# Side-chain changes in a nanobody against a DUF4873 domain-containing protein

Our target is a DUF4873 domain-containing protein: MEDDGYDGPAVVIVGEERFATRARLLGQFQPLDGRYRWYGRLAADEALTRLVGDRGAAVILRTEEGFAEGRIGEPDLWNRYRIEGESAPPFHVPFGVEDVEPADDH

Our starting nanobody, numbered sequentially rather than by an antibody scheme: EVQLVESGGGLVQPGRSLTLSCAASGFAVSKYFIGWYRQAPGKQRELVAAIFGRRTYLADSVKGRFTISRDNAKNSIYLQMNSLRPEDTALYYCARENRLLSPDLNAVWGQGTQVTVSS

Every structure and binding outcome here comes from a model, and none has been measured.

## Step 1: R55F, Y57D and L100K

The starting nanobody is our first reference, the design to beat. In CDR2, its R55 hydrogen-bonds to the backbone of target F67, P89 and F91, and its Y57 rests on target I60, F67 and E69. In CDR3, L100 lies against target P9 to V11 and R62 to E64.

Together, these changes are predicted to be very harmful, and the model cannot place the variant reliably. Lost hydrogen bonds or new charges at packing sites could each be responsible.

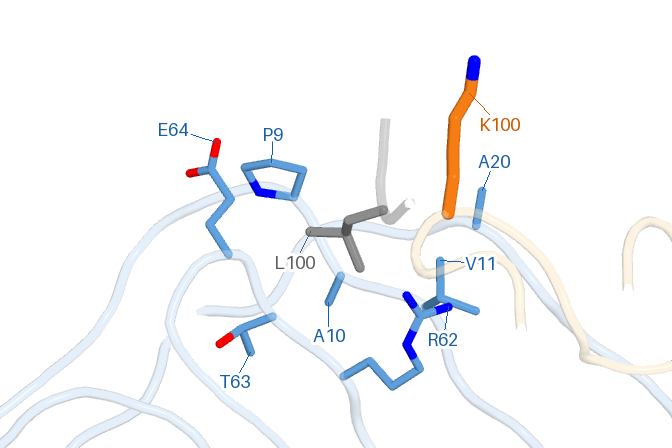
L100K laid onto the reference pose, with the old side chain gray, the new one orange, and target residues including P9, V11 and R62 blue. Here and below, any dashes link polar atoms that lie close in one sampled model; some don't hold up in repeat predictions, and the text doesn't count them.

## Step 2: F33V, E97M and L105D

Now take F33 in CDR1, which contacts target I60, R62 and F67. In CDR3, E97 forms a salt bridge with target R18, while L105 covers target R18, F19 and A20.

The variant comes out far behind in the prediction, with no dependable pose. We have shrunk a ring, removed one charge and added another, so we cannot single out a cause.

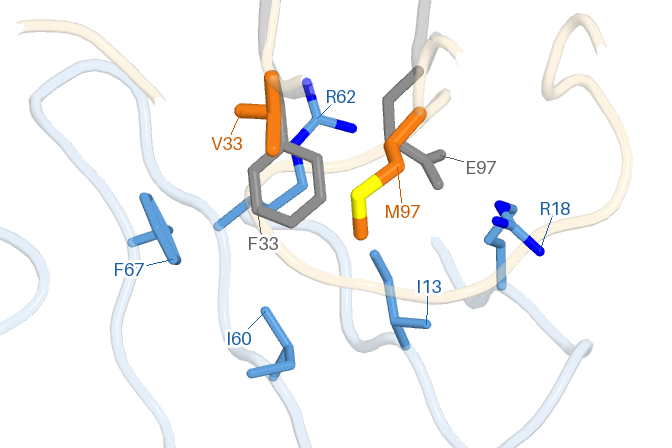
F33V and E97M overlaid on the reference pose, with target I13, R18, I60, R62 and F67.

## Step 3: A50F, Y57R and L100W

Binder A50, in CDR2, shares target F67 with Y57, while binder L100 sits by target V11 and R62.

The calculation strongly disfavors this set and finds no convincing placement. The added rings may crowd the interface, or arginine may be a poor substitute for tyrosine's flat face.

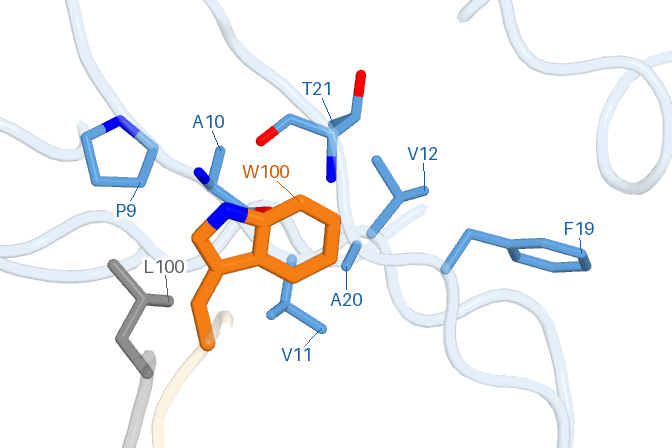
L100W on the reference pose, near target P9 to V12 and F19 to T21.

## Step 4: A50Y

Let's change position 50 alone. The binder's alanine reaches target F67 with just a methyl group.

With tyrosine, the modelled interaction gets much weaker and the pose becomes uncertain. A spot where a methyl already meets the target probably has no room for a ring, which would also fit the phenylalanine in step 3.

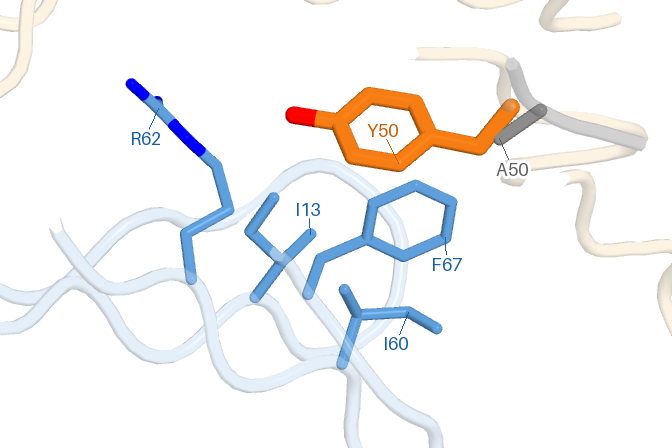
A50Y beside target I13, I60, R62 and F67.

## Step 5: F33L

What does binder F33 need in order to lie across target I60, R62 and F67? Leucine keeps the position hydrophobic and gives up the ring.

By the model, this nanobody is far less likely to bind. Without a trustworthy pose we can only infer why: a branched side chain may not cover those residues as a flat ring does.

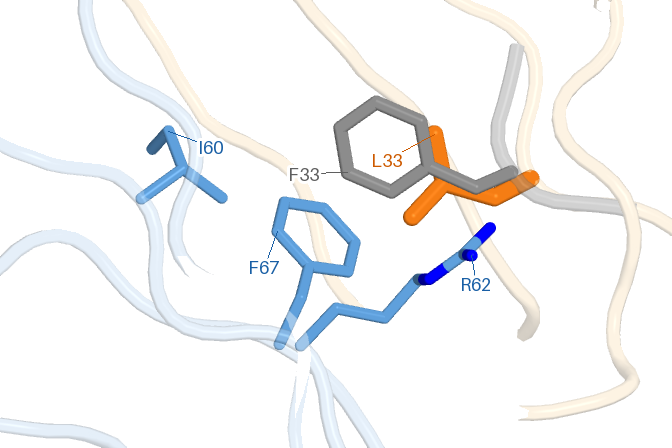
F33L with target I60, R62 and F67.

## Step 6: F52Y, Y57D and L100E

Binder F52, in CDR2, leans on target G66 and F67. It gains a hydroxyl, while acids replace binder Y57, next to target E69, and L100, next to target E64.

The prediction puts this combination far behind and offers no firm pose. Each new acid would sit near a target glutamate, so repulsion is plausible, though the changes cannot be separated.

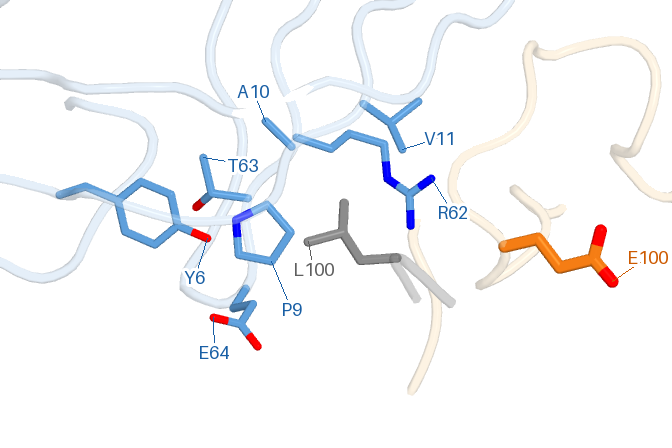
L100E superimposed on the reference pose, among target residues including P9, V11, R62 and E64.

## Step 7: E97L

Binder E97 lies against two target arginines, R18 and R62, and pairs its charge with R18. Leucine is similar in size but neutral.

This change is predicted to be very harmful, leaving no reliable complex to inspect. The likely reason is that these arginines need a negative partner, and a hydrocarbon cannot form the salt bridge.

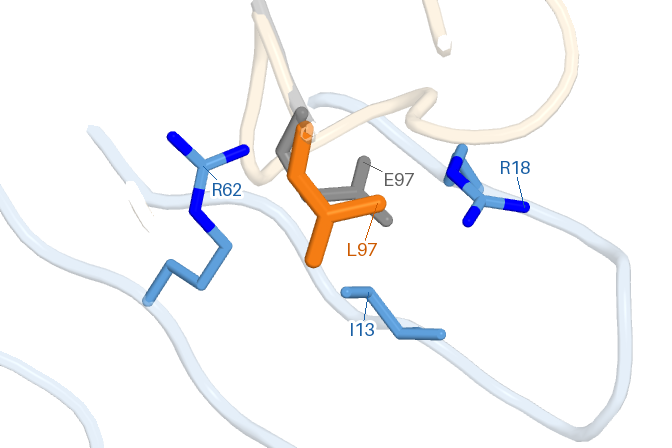
E97L placed on the reference pose, with target I13, R18 and R62.

## Step 8: I51W

Binder I51, in CDR2, only grazes target F67.

Tryptophan here is disfavored by the calculation. It too hardly reaches F67, but contacts disappear elsewhere: binder F33 loses target I60, binder F52 loses target G66, and binder E97 no longer rests on target R62. The added bulk seems to act indirectly, by disturbing the residues that do the packing.

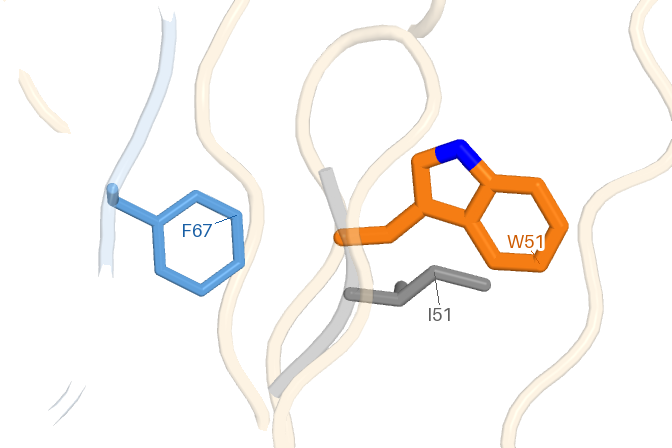
I51W near target F67.

## Step 9: L100V

We are still working from the starting design, whose L100 contacts target P9, A10, V11, R62, T63 and E64. Valine is one carbon smaller and branches closer to the backbone.

The modelled interaction gets stronger, and this becomes our reference. V100 keeps all those contacts, and its neighbor L101 now reaches target E64. Perhaps the more compact hydrophobic side chain lets CDR3 settle closer.

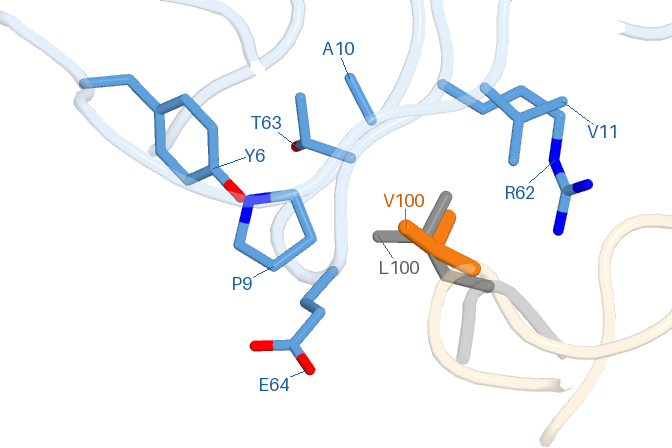
L100V amid target Y6, P9 to V11 and R62 to E64.

## Step 10: L101I

Next door in CDR3, L101 touches target P9 and E64. Isoleucine moves its branch point.

The change is predicted to be harmless, with no clear gain, so we keep leucine. I101 touches the same residues, which suggests that this site cares little about the difference in shape.

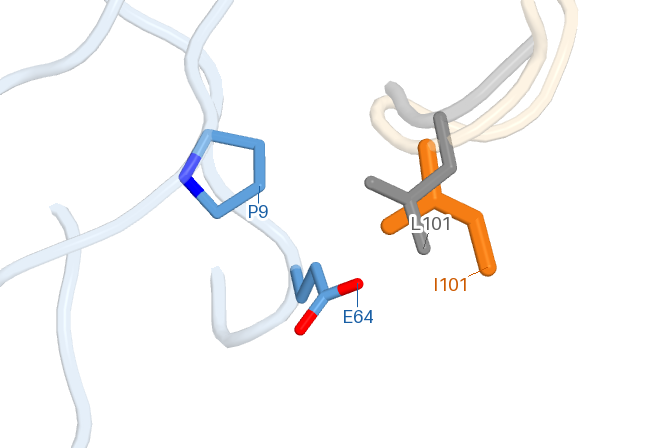
L101I with target P9 and E64.

## Step 11: F33Q

Back to binder F33, over target I60, R62 and F67. Glutamine brings a flexible side chain with a polar tip.

This variant falls far behind the reference in the prediction, and its placement is unresolved. An amide presumably makes a poor replacement for a ring on this largely hydrophobic patch.

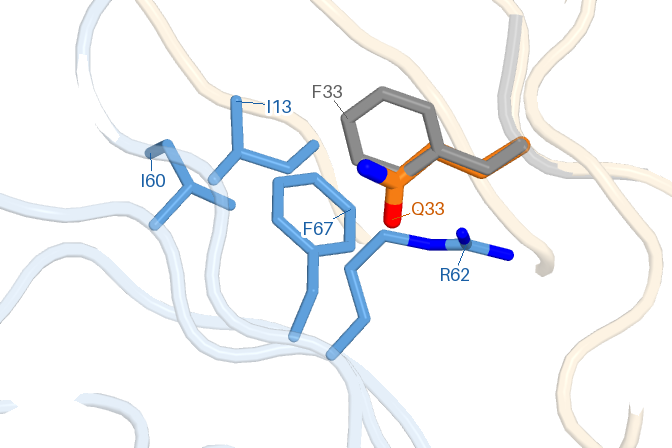
F33Q laid onto the reference pose, facing target I13, I60, R62 and F67.

## Step 12: E97M

Here we isolate one change from step 2. Binder E97, the salt-bridge partner of target R18, becomes methionine, which is unbranched and flexible.

Binding is much less likely by the model, which settles on no clear pose. Leucine and methionine differ in shape but fare alike, pointing to the missing carboxylate as the probable cause.

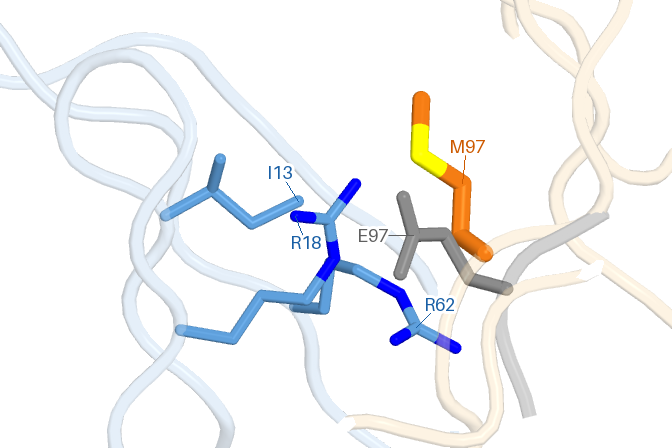
E97M overlaid on the reference pose, beside target I13, R18 and R62.

## Step 13: F33W

Suppose we keep binder position 33 aromatic and enlarge the ring that meets target I60, R62 and F67.

The calculation strongly disfavors tryptophan and cannot position the nanobody with confidence. Smaller, polar and larger replacements have now all fared badly, so the site appears to select for phenylalanine's particular size and shape.

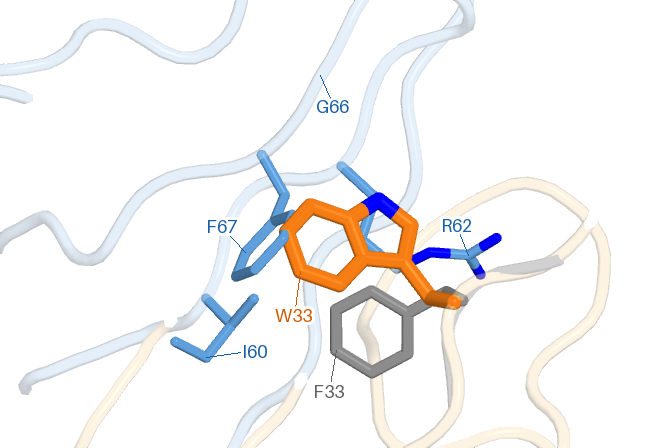
F33W on the reference pose, with target I60, R62, G66 and F67.

## Step 14: R55N, L58N and V100E

In the reference, binder R55 hydrogen-bonds to the backbone of target F67, P89 and F91 and forms a salt bridge with target E98. Binder L58, in CDR2, has no lasting target contact, and V100 occupies the patch around target V11.

The modelled interaction gets weaker, and the pose shifts. N55 bonds to the backbone of target F67 and A88, but neither N58 nor E100 holds a steady contact. New salt bridges join binder K63 to target E69 and binder E97 to target R62, and binder L101 reaches target V11. Meanwhile, binder A50 leaves target F67, and E97 loses its packing against both arginines. The new charge pairs apparently do not repay the losses, though we cannot blame any one change.

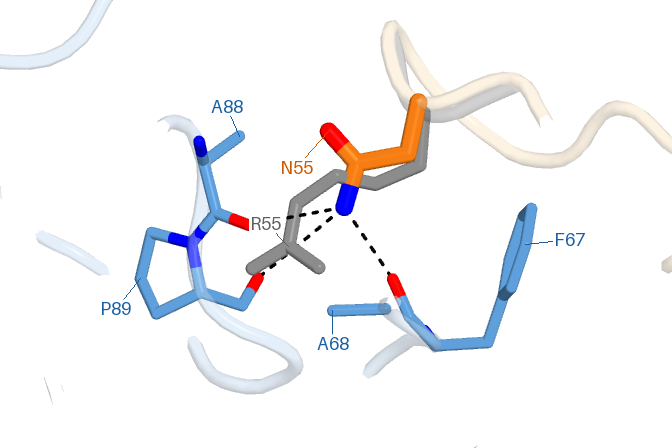
R55N, with the old binder laid onto the new pose, near target F67, A68, A88 and P89.

## Step 15: A107P

Toward the end of CDR3, binder A107 just brushes target R18.

Proline is predicted to be helpful, and it joins V100 in the reference. P107 now sits against R18. Its ring probably offers the arginine more surface, and its restricted backbone may also steady the loop.

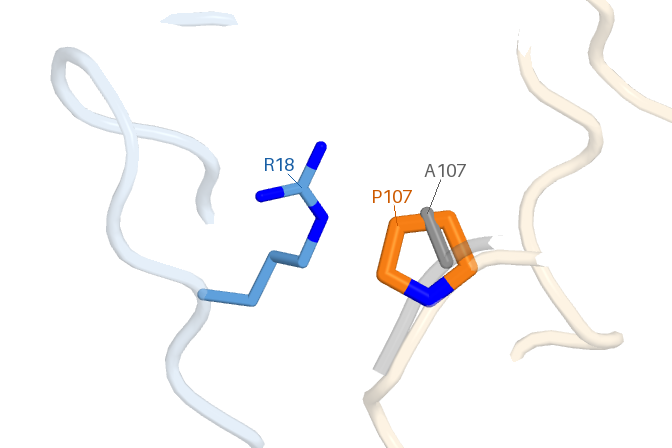
A107P next to target R18.

## Step 16: F52E, Y57W and L58Y

These changes all fall in CDR2. Binder F52 touches target G66 and F67, Y57 lies on target I60, F67 and E69, and L58 makes no consistent contact.

The variant comes out ahead in the prediction, so we carry all three forward. W57 keeps the tyrosine's contacts and adds a hydrogen bond to target E69. E52 retains only target F67, and Y58 still has no steady partner. Some contacts go: binder A50 with target F67, binder R55 with the backbone of target F91, and binder V100 with target E64. Tryptophan's broad ring and new bond make a tempting explanation, but no variant tests it alone.

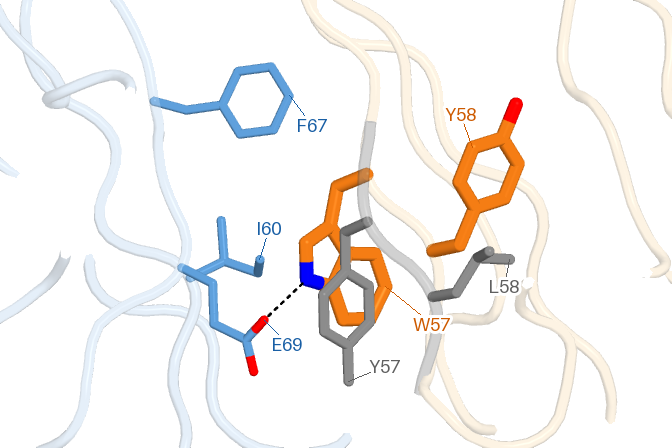
Y57W and L58Y with target I60, F67 and E69.

## Step 17: F33W, R55W and E97D

Binder F33 now contacts target I13 as well as I60, R62 and F67. Binder R55 bonds to the backbone of target F67, A88 and P89, and E97 still pairs with target R18.

This set is predicted to be very harmful and yields no credible pose. F33W was strongly disfavored alone and may be enough to explain it, so we learn little about tryptophan at 55 or the shorter acid at 97.

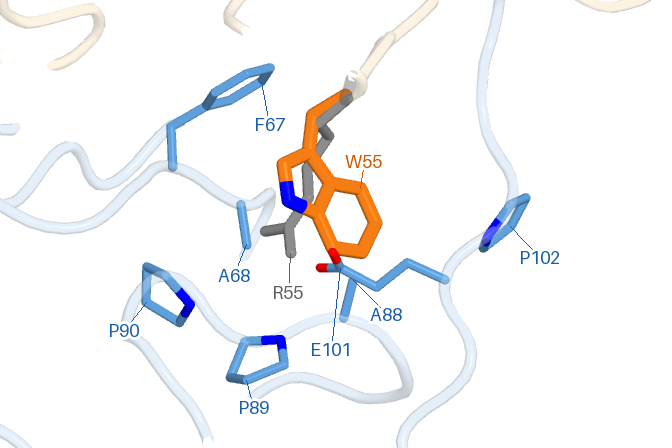
R55W superimposed on the reference pose, among target residues including F67, A88, P89 and P90.

## What this target wants from a binder

The best design overall comes from step 16. It carries F52E, Y57W, L58Y, L100V and A107P, comes out far ahead of the start in the prediction, and has a confidently modelled interface.

Here is its sequence: EVQLVESGGGLVQPGRSLTLSCAASGFAVSKYFIGWYRQAPGKQRELVAAIEGRRTWYADSVKGRFTISRDNAKNSIYLQMNSLRPEDTALYYCARENRVLSPDLNPVWGQGTQVTVSS

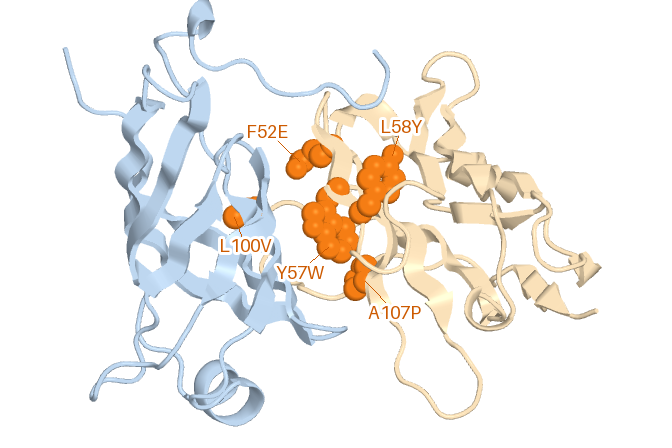
The whole final complex, with the target pale blue, the binder pale orange and the side chains that differ from the start as orange spheres.

So what should we take away? Over target I60 and F67, the predictions favor aromatic binder residues: phenylalanine specifically at 33, and tyrosine or tryptophan at 57, with tryptophan preferred in the company of E52 and Y58. Nearby, the favored designs keep R55 to hydrogen-bond with the target backbone.

Around target R18, they favor glutamate at binder position 97 and proline at 107, alongside packing from L105 and a hydrogen bond from framework Y37. Binder R45 also pairs with target E16, and the backbone of binder N98 bonds to target R62, though neither position is varied here. By target P9 to V11, the preference is for a compact hydrophobic valine at binder position 100, with leucine or isoleucine at 101.

The predictions argue against replacing binder F33, making 97 hydrophobic, or putting large rings at 50 or 51. Charges at 57 or 100 also look unfavorable, although we have seen those only in combination with other changes.